User: The target is a glucosamine/galactosamine-6-phosphate isomerase domain-containing protein from Planctomycetota.

Target sequence: MNVRRFDQIAALEEAVVGLLREHFEISLPGPHAVMLTGGRTPLGVYGRLADAPARPDDRLHVLVSDERHVPLGSPENNFGRIQPMIAAMGVDGARVMRVHTELGVEAAADRYHRELGRFLEGGGQITLGILGLGADGHVASLFSADDVAGGKGRYALAVRRGDGVDRVSVTRDLILKVARLVFVVAGAEKAEIAGKLADDPRSTTAGQVVEGVARVELWFSR

Starting nanobody: QVQLQESGGGLVQAGGSLRLSCTTSGLTISTYLLSWFRQAPGEEREFVGAINGASGSTDYADSVKGRFTISRDNAKNTFYLQMNSLKTEDTAVYYCAALNLFTGDISLSSYYWGQGTQVTVSS

The predicted pose of the binder on its target:
């Protein structure tokens, strides 16, 4: 796995701003997309890009790796936190592929699965995905081998949680459609799991999920 | 220099309506989660509802769903709480609050807070 280390979180954020701007501004003849994720580190990046937005072509789509099954107005909703950047870029609502958390969690997952499928069947290309990494090694909202197996043959699935907040996650099948994946990982508490992903990716759910993607990178700051 | 100020509180009979305003300065409301909380005497501050300043999407506590509505006016840097079908249990000090959409810390200490306005619902 290609590993890039940063001395400070601010340097990592600056690099991710550049990465996202580059891919938002790719001009392609057909539909194309960037997969975004929630979390503390990407939020700083989204704020900077909301203030100084990229200028995409009229075919750029955005999607999210996962969503908490809570209302859009909740501070825990990933898309609600990402949307100021998307709005600043002028991405039309028809090109925003979000989880509709106003539905029940299974219906929301089914709708997201169908929308992602239509995008891909229409020739859509996901040029970049950014992902977080859980301290337990999870990616998106795929916490276990059962979650990964349950997503086979689908692009999105509902994930039931014992902590009371259910999720909708993209699956391994969707992630395998992404041309370039970059794990964006920050904090001393993530150092051990980042090392496992880099050196023994199959020991982590994240490494198992991304196995087979042509270009996978880990961008890490302590 | 961020400041939030509530207005429009007062005394109202049960079944009545009241509209609260929160005027903001030092922030751009379109990049904030704009919230209302309330606190009755001897109780902890409780969430009432929120509007995402960017999307206009809302979330409400179950106790107020269908009765309360949050809206915003970006040109005036102001957001509102419309309270209908008021009940005596709605009596509280109401606070407006704002959370930056890009902060990772969503604890109550990360919010900017107004000073509060009293709403009293008489039977």
């Amino acid at each position: 796995m290609n590993v890039r280390r940063f001395d400070q979180i601010a340097a990592l954020e600056e690099a991710v701003v550049g990465l996202l701007r580059e891919h938002f501004e790719i001009s392609l003849p057909g539909p194309h997309a960037v997969m975004l994720t929630g979390g503390r580190t990407p939020l700083g990046v989204y704020g900077r890009l909301a203030d100084a937005p990229a200028r995409p072509d009229d075919r750029l789509h955005v999607l999210v790796s996962d969503e908490r099954h809570v209302p859009l107005g909740s501070p825990e909703n990933n898309f609600g936190r990402i949307q100021p950047m998307i709005a600043a870029m002028g991405v039309d609502g028809a090109r925003v592929m979000r989880v509709h958390t106003e539905l029940g969690v299974e219906a929301a997952a089914d709708r997201y699965h169908r929308e992602l499928g239509r995008f891909l069947e229409g020739g859509g290309q996901i040029t970049l995905g950014i992902l977080g990494l859980g301290a337990d090694g999870h990616v998106a909202s795929l916490f276990s081998a059962d979650d990964v197996a349950g997503g086979k043959g689908r692009y999105a699935l509902a994930v039931r949680r014992g902590d009371g907040v259910d999720r909708v996650s993209v699956t391994r099948d969707l992630i395998l459609k992404v041309a370039r994946l970059v794990f964006v990982v920050a904090g001393a508490e993530k150092a051990e799991i980042a090392g496992k992903l880099a050196d023994d990716p199959r020991s982590t759910t994240a490494g198992q999920v991304v196995e087979g993607v042509a270009r996978v990178e880990l961008w890490f700051s302590r | 220099q961020v400041q939030l100020q509530e207005s429009g509180g007062g005394l109202v009979q049960a079944g009545g309506s009241l509209r609260l305003s929160c005027t903001t300065s030092g922030l751009t409301i379109s990049t904030y989660l704009l919230s209302w909380f309330r606190q009755a005497p001897g109780e902890e501050r409780e969430f009432v509802g929120a509007i995402n300043g960017a999307s206009g999407s809302t979330d409400y506590a179950d106790s107020v769903k269908g009765r309360f509505t949050i809206s915003r006016d970006n040109a005036k840097n102001t957001f509102y709480l419309q309270m209908n079908s008021l009940k005596t249990e709605d009596t509280a000090v109401y606070y407006c609050a704002a959370l930056n959409l890009f902060t990772g810390d969503i604890s109550l200490s990360s919010y900017y807070w107004g000073q509060g306005t009293q709403v009293t619902v008489s039977s």

All structures and outcomes here are predictions, not measurements, and real binding may differ.

What does T31R do?

Advisor: T31R is favored by the calculation and becomes the reference. In the binder's CDR1, Thr31 has no stable contact, whereas the longer, positively charged Arg31 forms a salt bridge with target Asp51, which probably explains the gain.

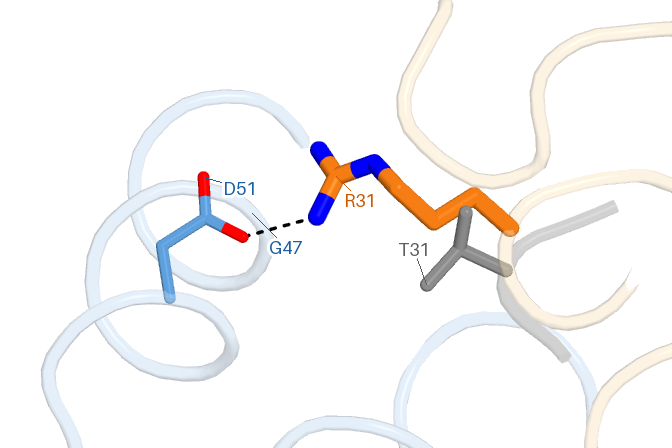
T31R beside target Gly47 and Asp51, with the old side chain gray, the new one orange and target residues blue. Throughout, dashed lines are the polar contacts of just the one model drawn; the description keeps to bonds found in a majority of the models.

User: What about S55G, in CDR2?

Advisor: This mutant is more likely to bind, by the model, and is carried forward. Serine and glycine both only graze target Gln83, although binder Leu101 gains contact with target Pro84. Glycine may let the loop settle more easily, but the local contacts offer no explanation.

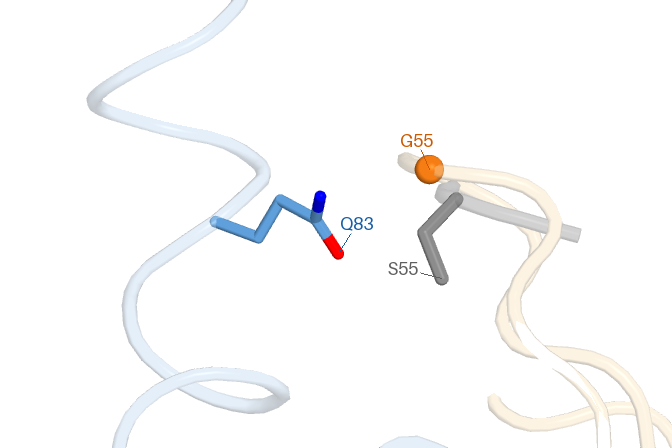
S55G near target Gln83.

User: And A54N, T103P and I106R together?

Advisor: They are strongly disfavored by the calculation, so the reference stands. There, binder Ala54 rests on target Pro84, while in CDR3 the Thr103 backbone hydrogen-bonds to target Arg81 and Ile106 lies against target Pro75 and Glu76. The mutant cannot be placed reliably. Proline may distort CDR3, but no substitution can be singled out.

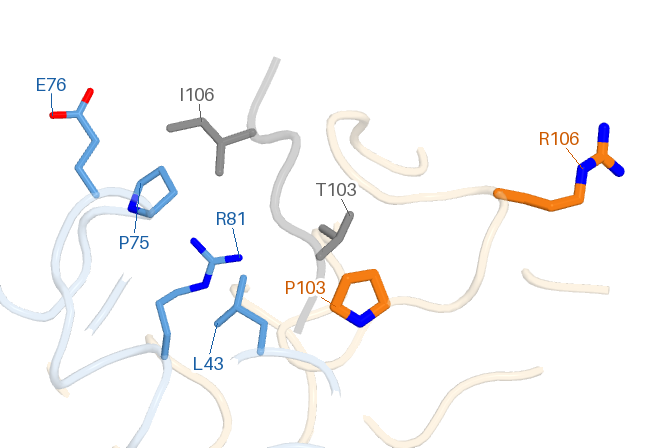
T103P and I106R overlaid on the reference pose, with target Leu43, Pro75, Glu76 and Arg81.

User: How do S30A, S57Y and L99F fare?

Advisor: The combination is computed to be favorable, and all three are kept. Binder Ser57 contacts only target Leu72, whereas Tyr57 also reaches Phe79, Gln83 and Arg98. In CDR3, Leu99 hardly meets target Pro75, but Phe99 sits against it and Arg81. Binder position 30 stays peripheral.

Elsewhere, binder Asp59 gains a hydrogen bond to the target's Gly73 backbone, and binder Asn52 and Leu101 add packing while Leu33 loses some. The broad aromatic rings plausibly fill spare room, though their effects are not isolated.

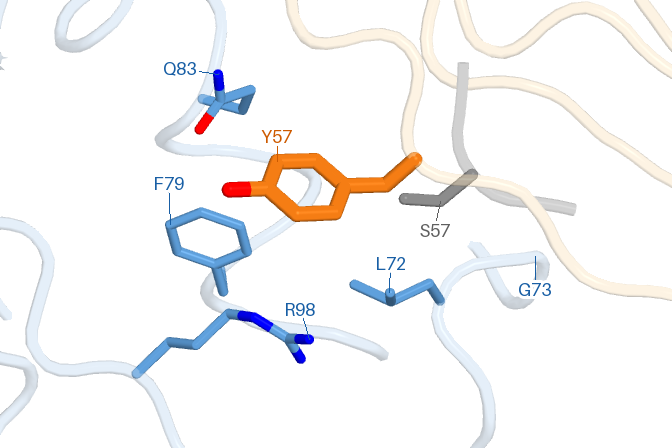
S57Y among target Leu72, Gly73, Phe79, Gln83 and Arg98.

User: What happens with L33F, T58S and F99S?

Advisor: By the model, this mutant is far less likely to bind, and it is dropped. In the reference, Leu33 contacts target Gly73, Thr58 skims target Leu72, and Phe99 covers target Pro75 and Arg81. No dependable arrangement emerges for the mutant. Losing the ring at 99 or crowding position 33 could be responsible.

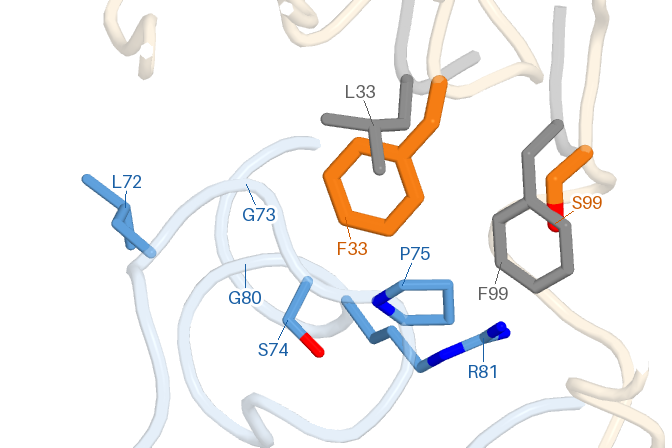
L33F and F99S with target Leu72 through Pro75, Gly80 and Arg81.

User: What about T103S with I106T?

Advisor: The calculation favors the pair, making this the reference. Binder Ser103 retains the backbone hydrogen bond to target Arg81. Binder Thr106 fits against target Pro75 and Glu76 as isoleucine does, and adds a hydrogen bond to Glu76. A hydroxyl probably suits that carboxylate better than pure hydrocarbon, though either substitution may contribute.

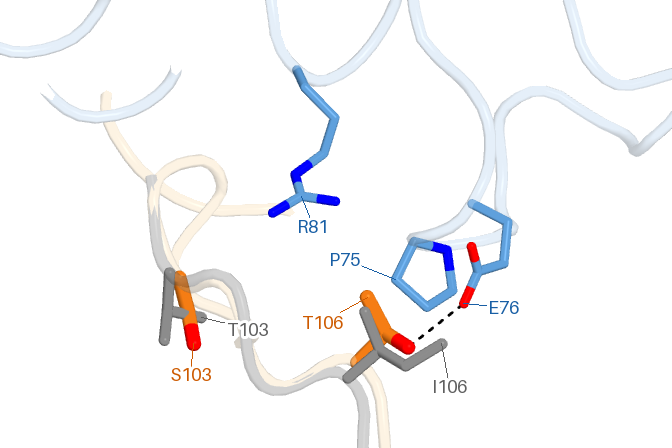
I106T and T103S with target Pro75, Glu76 and Arg81.

User: And N52Q, D59I and G104R?

Advisor: These are computed to be highly unfavorable and are left out. Binder Gln52 keeps asparagine's hydrogen bond to the target's Gly80 backbone but loses Gln83. Binder Ile59 cannot make aspartate's hydrogen bond to target Gly73. In CDR3, Arg104 bonds to target Arg40, as glycine does, and adds a salt bridge with target Glu13. Binder Ala54, Tyr57 and Leu101 each lose packing, so the losses apparently outweigh the new bridge.

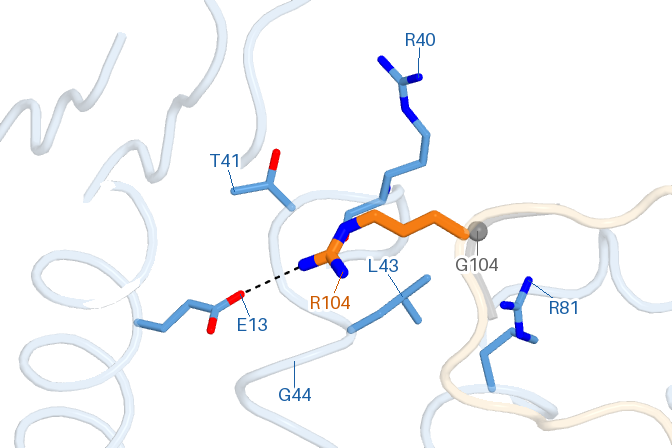
G104R with target residues including Glu13, Arg40 and Arg81.

User: What do A30I and A50S do?

Advisor: They make binding less likely, by the model, and are not kept. Before and after, binder positions 30 and 50 merely brush target Pro84 and Gly73, respectively. Binder Asn52 and Ala54 both lose contact with target Gln83, suggesting an indirect effect.

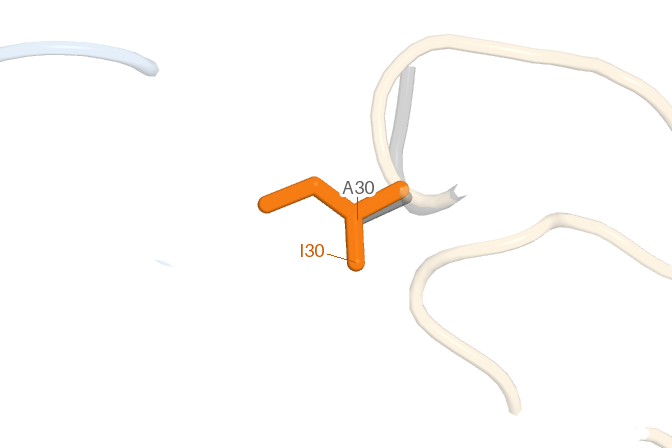
A30I, with no target residue near enough to draw.

User: How about F99L and L101M?

Advisor: The calculation strongly disfavors them, leaving the reference in place. Binder Phe99 and Leu101 both press against target Arg81. Neither replacement does, although the backbone hydrogen bond from 101 survives. Binder Asp59 also loses its bond to target Gly73. Packing around the arginine's long side chain may help seat the whole interface.

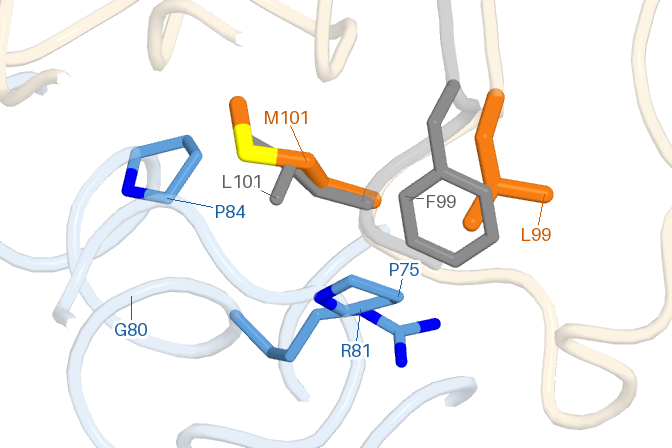
L101M and F99L with target Pro75, Gly80, Arg81 and Pro84.

User: What comes of L33I, A50D and A54S?

Advisor: This mutant is much less likely to bind, by the model, and is set aside. The binder docks differently: Ile33 meets target Thr127 instead of Gly73, and its formerly marginal position 50 forms a salt bridge with target Arg215. Binder Ser54 loses alanine's contacts with target Gln83 and Pro84. The new contacts seem a poor trade for the original fit.

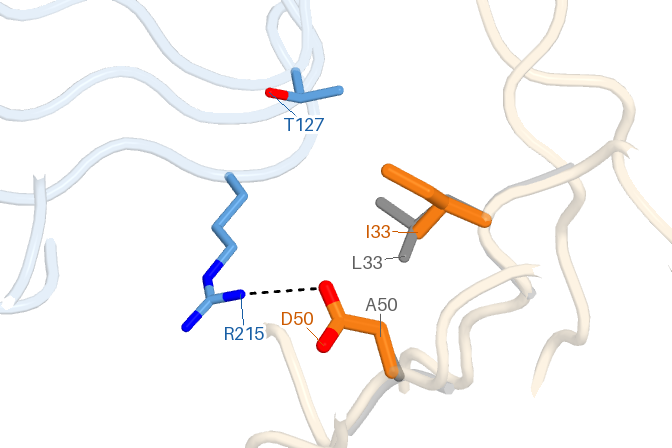
L33I and A50D near target Thr127 and Arg215, with the reference binder overlaid on the mutant's pose.

User: And G55L, L101P and F102L?

Advisor: Together they are computed to be very unfavorable, and none is retained. Binder Phe102, in CDR3, spans target Tyr46, Gly47, Ala50 and Pro84, while the smaller leucine misses Ala50. Binder Pro101 preserves its position's contacts, and Leu55 newly reaches target Phe79 and Ala87. However, binder Ala54 loses its packing, and Asn52 switches its hydrogen bond from target Gly80 to Gln83. Bulk at 55 may displace CDR2, though the causes cannot be separated.

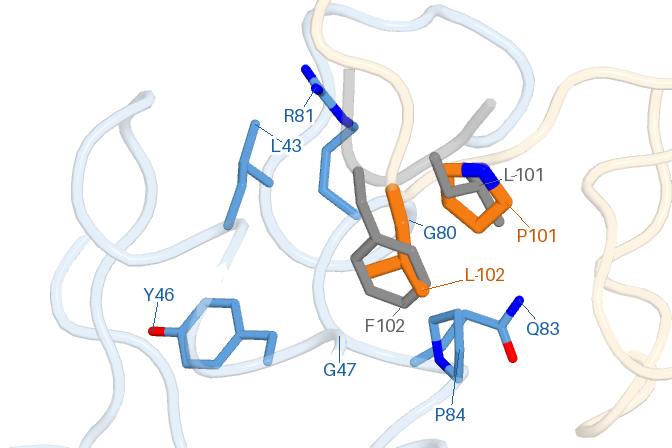
F102L and L101P with target residues including Tyr46, Gly47, Arg81 and Pro84.

User: What does S103G do alone?

Advisor: It is computed to be roughly neutral, so Ser103 stays. Both residues hydrogen-bond to target Arg81 through the binder's backbone, which probably makes the side chain less important.

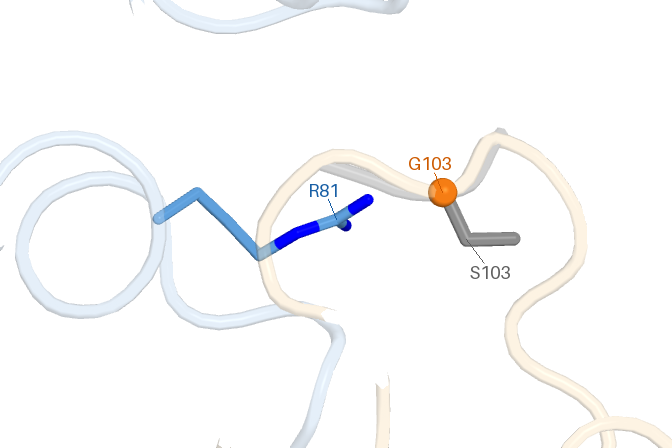
S103G beside target Arg81.

User: And G104A?

Advisor: By the model, it is about as likely to bind as the reference, which keeps Gly104. Glycine's backbone hydrogen bond to target Arg40 gives way to alanine packing against the same residue, apparently an even exchange.

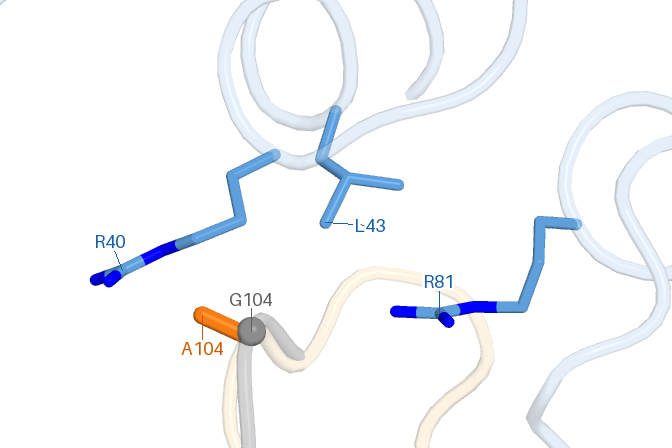
G104A with target Arg40, Leu43 and Arg81.

User: How does D59N fare?

Advisor: D59N is heavily disfavored by the calculation, and Asp59 remains. The aspartate contacts target Pro71 and Gly73 and hydrogen-bonds to the Gly73 backbone. Asparagine retains only Pro71, and binder Tyr57 loses target Arg98. Since the two side chains are similar in size, the carboxylate's charge or its strength as an acceptor probably matters.

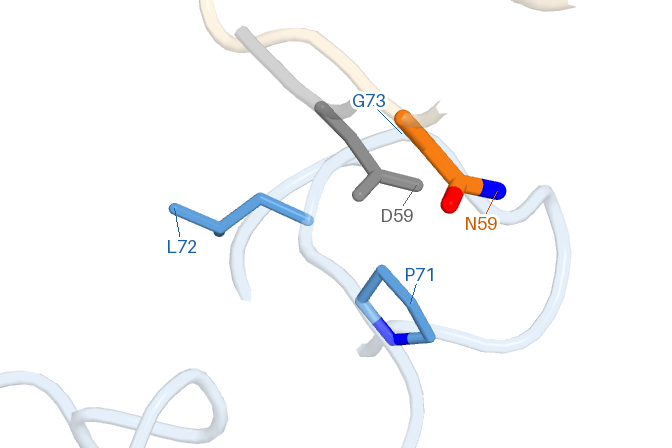
D59N beside target Pro71, Leu72 and Gly73.

User: What about A54E?

Advisor: It is computed to be unfavorable and is not adopted. Binder Ala54 nestles against target Gln83 and Pro84, whereas glutamate contacts target Ala87 instead. Binder Asn52 also loses Gln83. A long, charged side chain seems ill suited to this close approach to the helix.

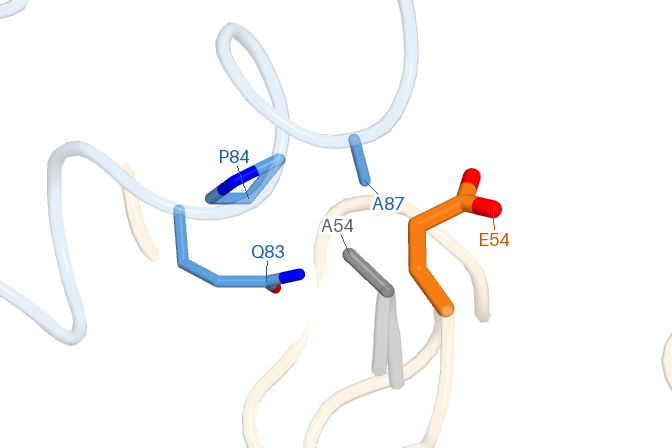
A54E with target Gln83, Pro84 and Ala87.

User: Which design comes out best, and what does this target want from a binder?

Advisor: The best carries S30A, T31R, S55G, S57Y, L99F, T103S and I106T. By the model, it is far more likely to bind than the starting nanobody, and its interface is predicted with confidence.

Final sequence: QVQLQESGGGLVQAGGSLRLSCTTSGLTIARYLLSWFRQAPGEEREFVGAINGAGGYTDYADSVKGRFTISRDNAKNTFYLQMNSLKTEDTAVYYCAAFNLFSGDTSLSSYYWGQGTQVTVSS

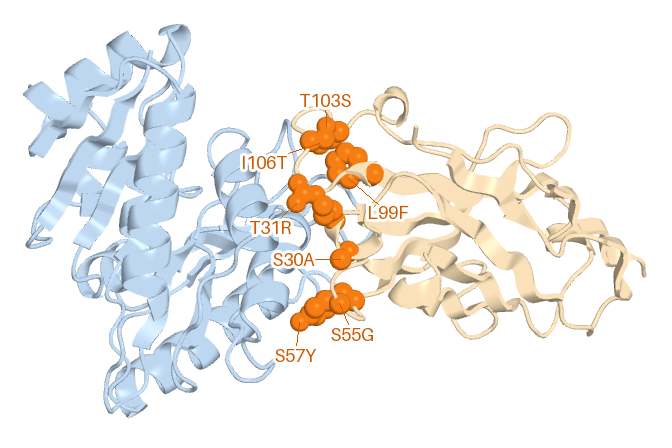
The final complex, with the target pale blue, the binder pale orange and side chains that differ from the start as orange spheres.

The predictions favor aromatic binder residues on three patches: Tyr57 against target Leu72, Phe79, Gln83 and Arg98; Phe99, helped by Leu101, around target Arg81; and Phe102 on the target helix bearing Tyr46. This evidence comes from combined substitutions. They also favor matched polar groups on the binder: Arg31 for target Asp51, Thr106 for target Glu76, and Asn52 and Asp59 for the target backbone at Gly80 and Gly73.

Small residues are preferred at binder positions 54 and 55, while 103 tolerates glycine and 104 alanine. The predictions argue against replacing the carboxylate at 59, putting glutamate at 54, shrinking the aromatic rings, or gaining outlying salt bridges at the expense of packing around target Arg81, Gln83 and Pro84.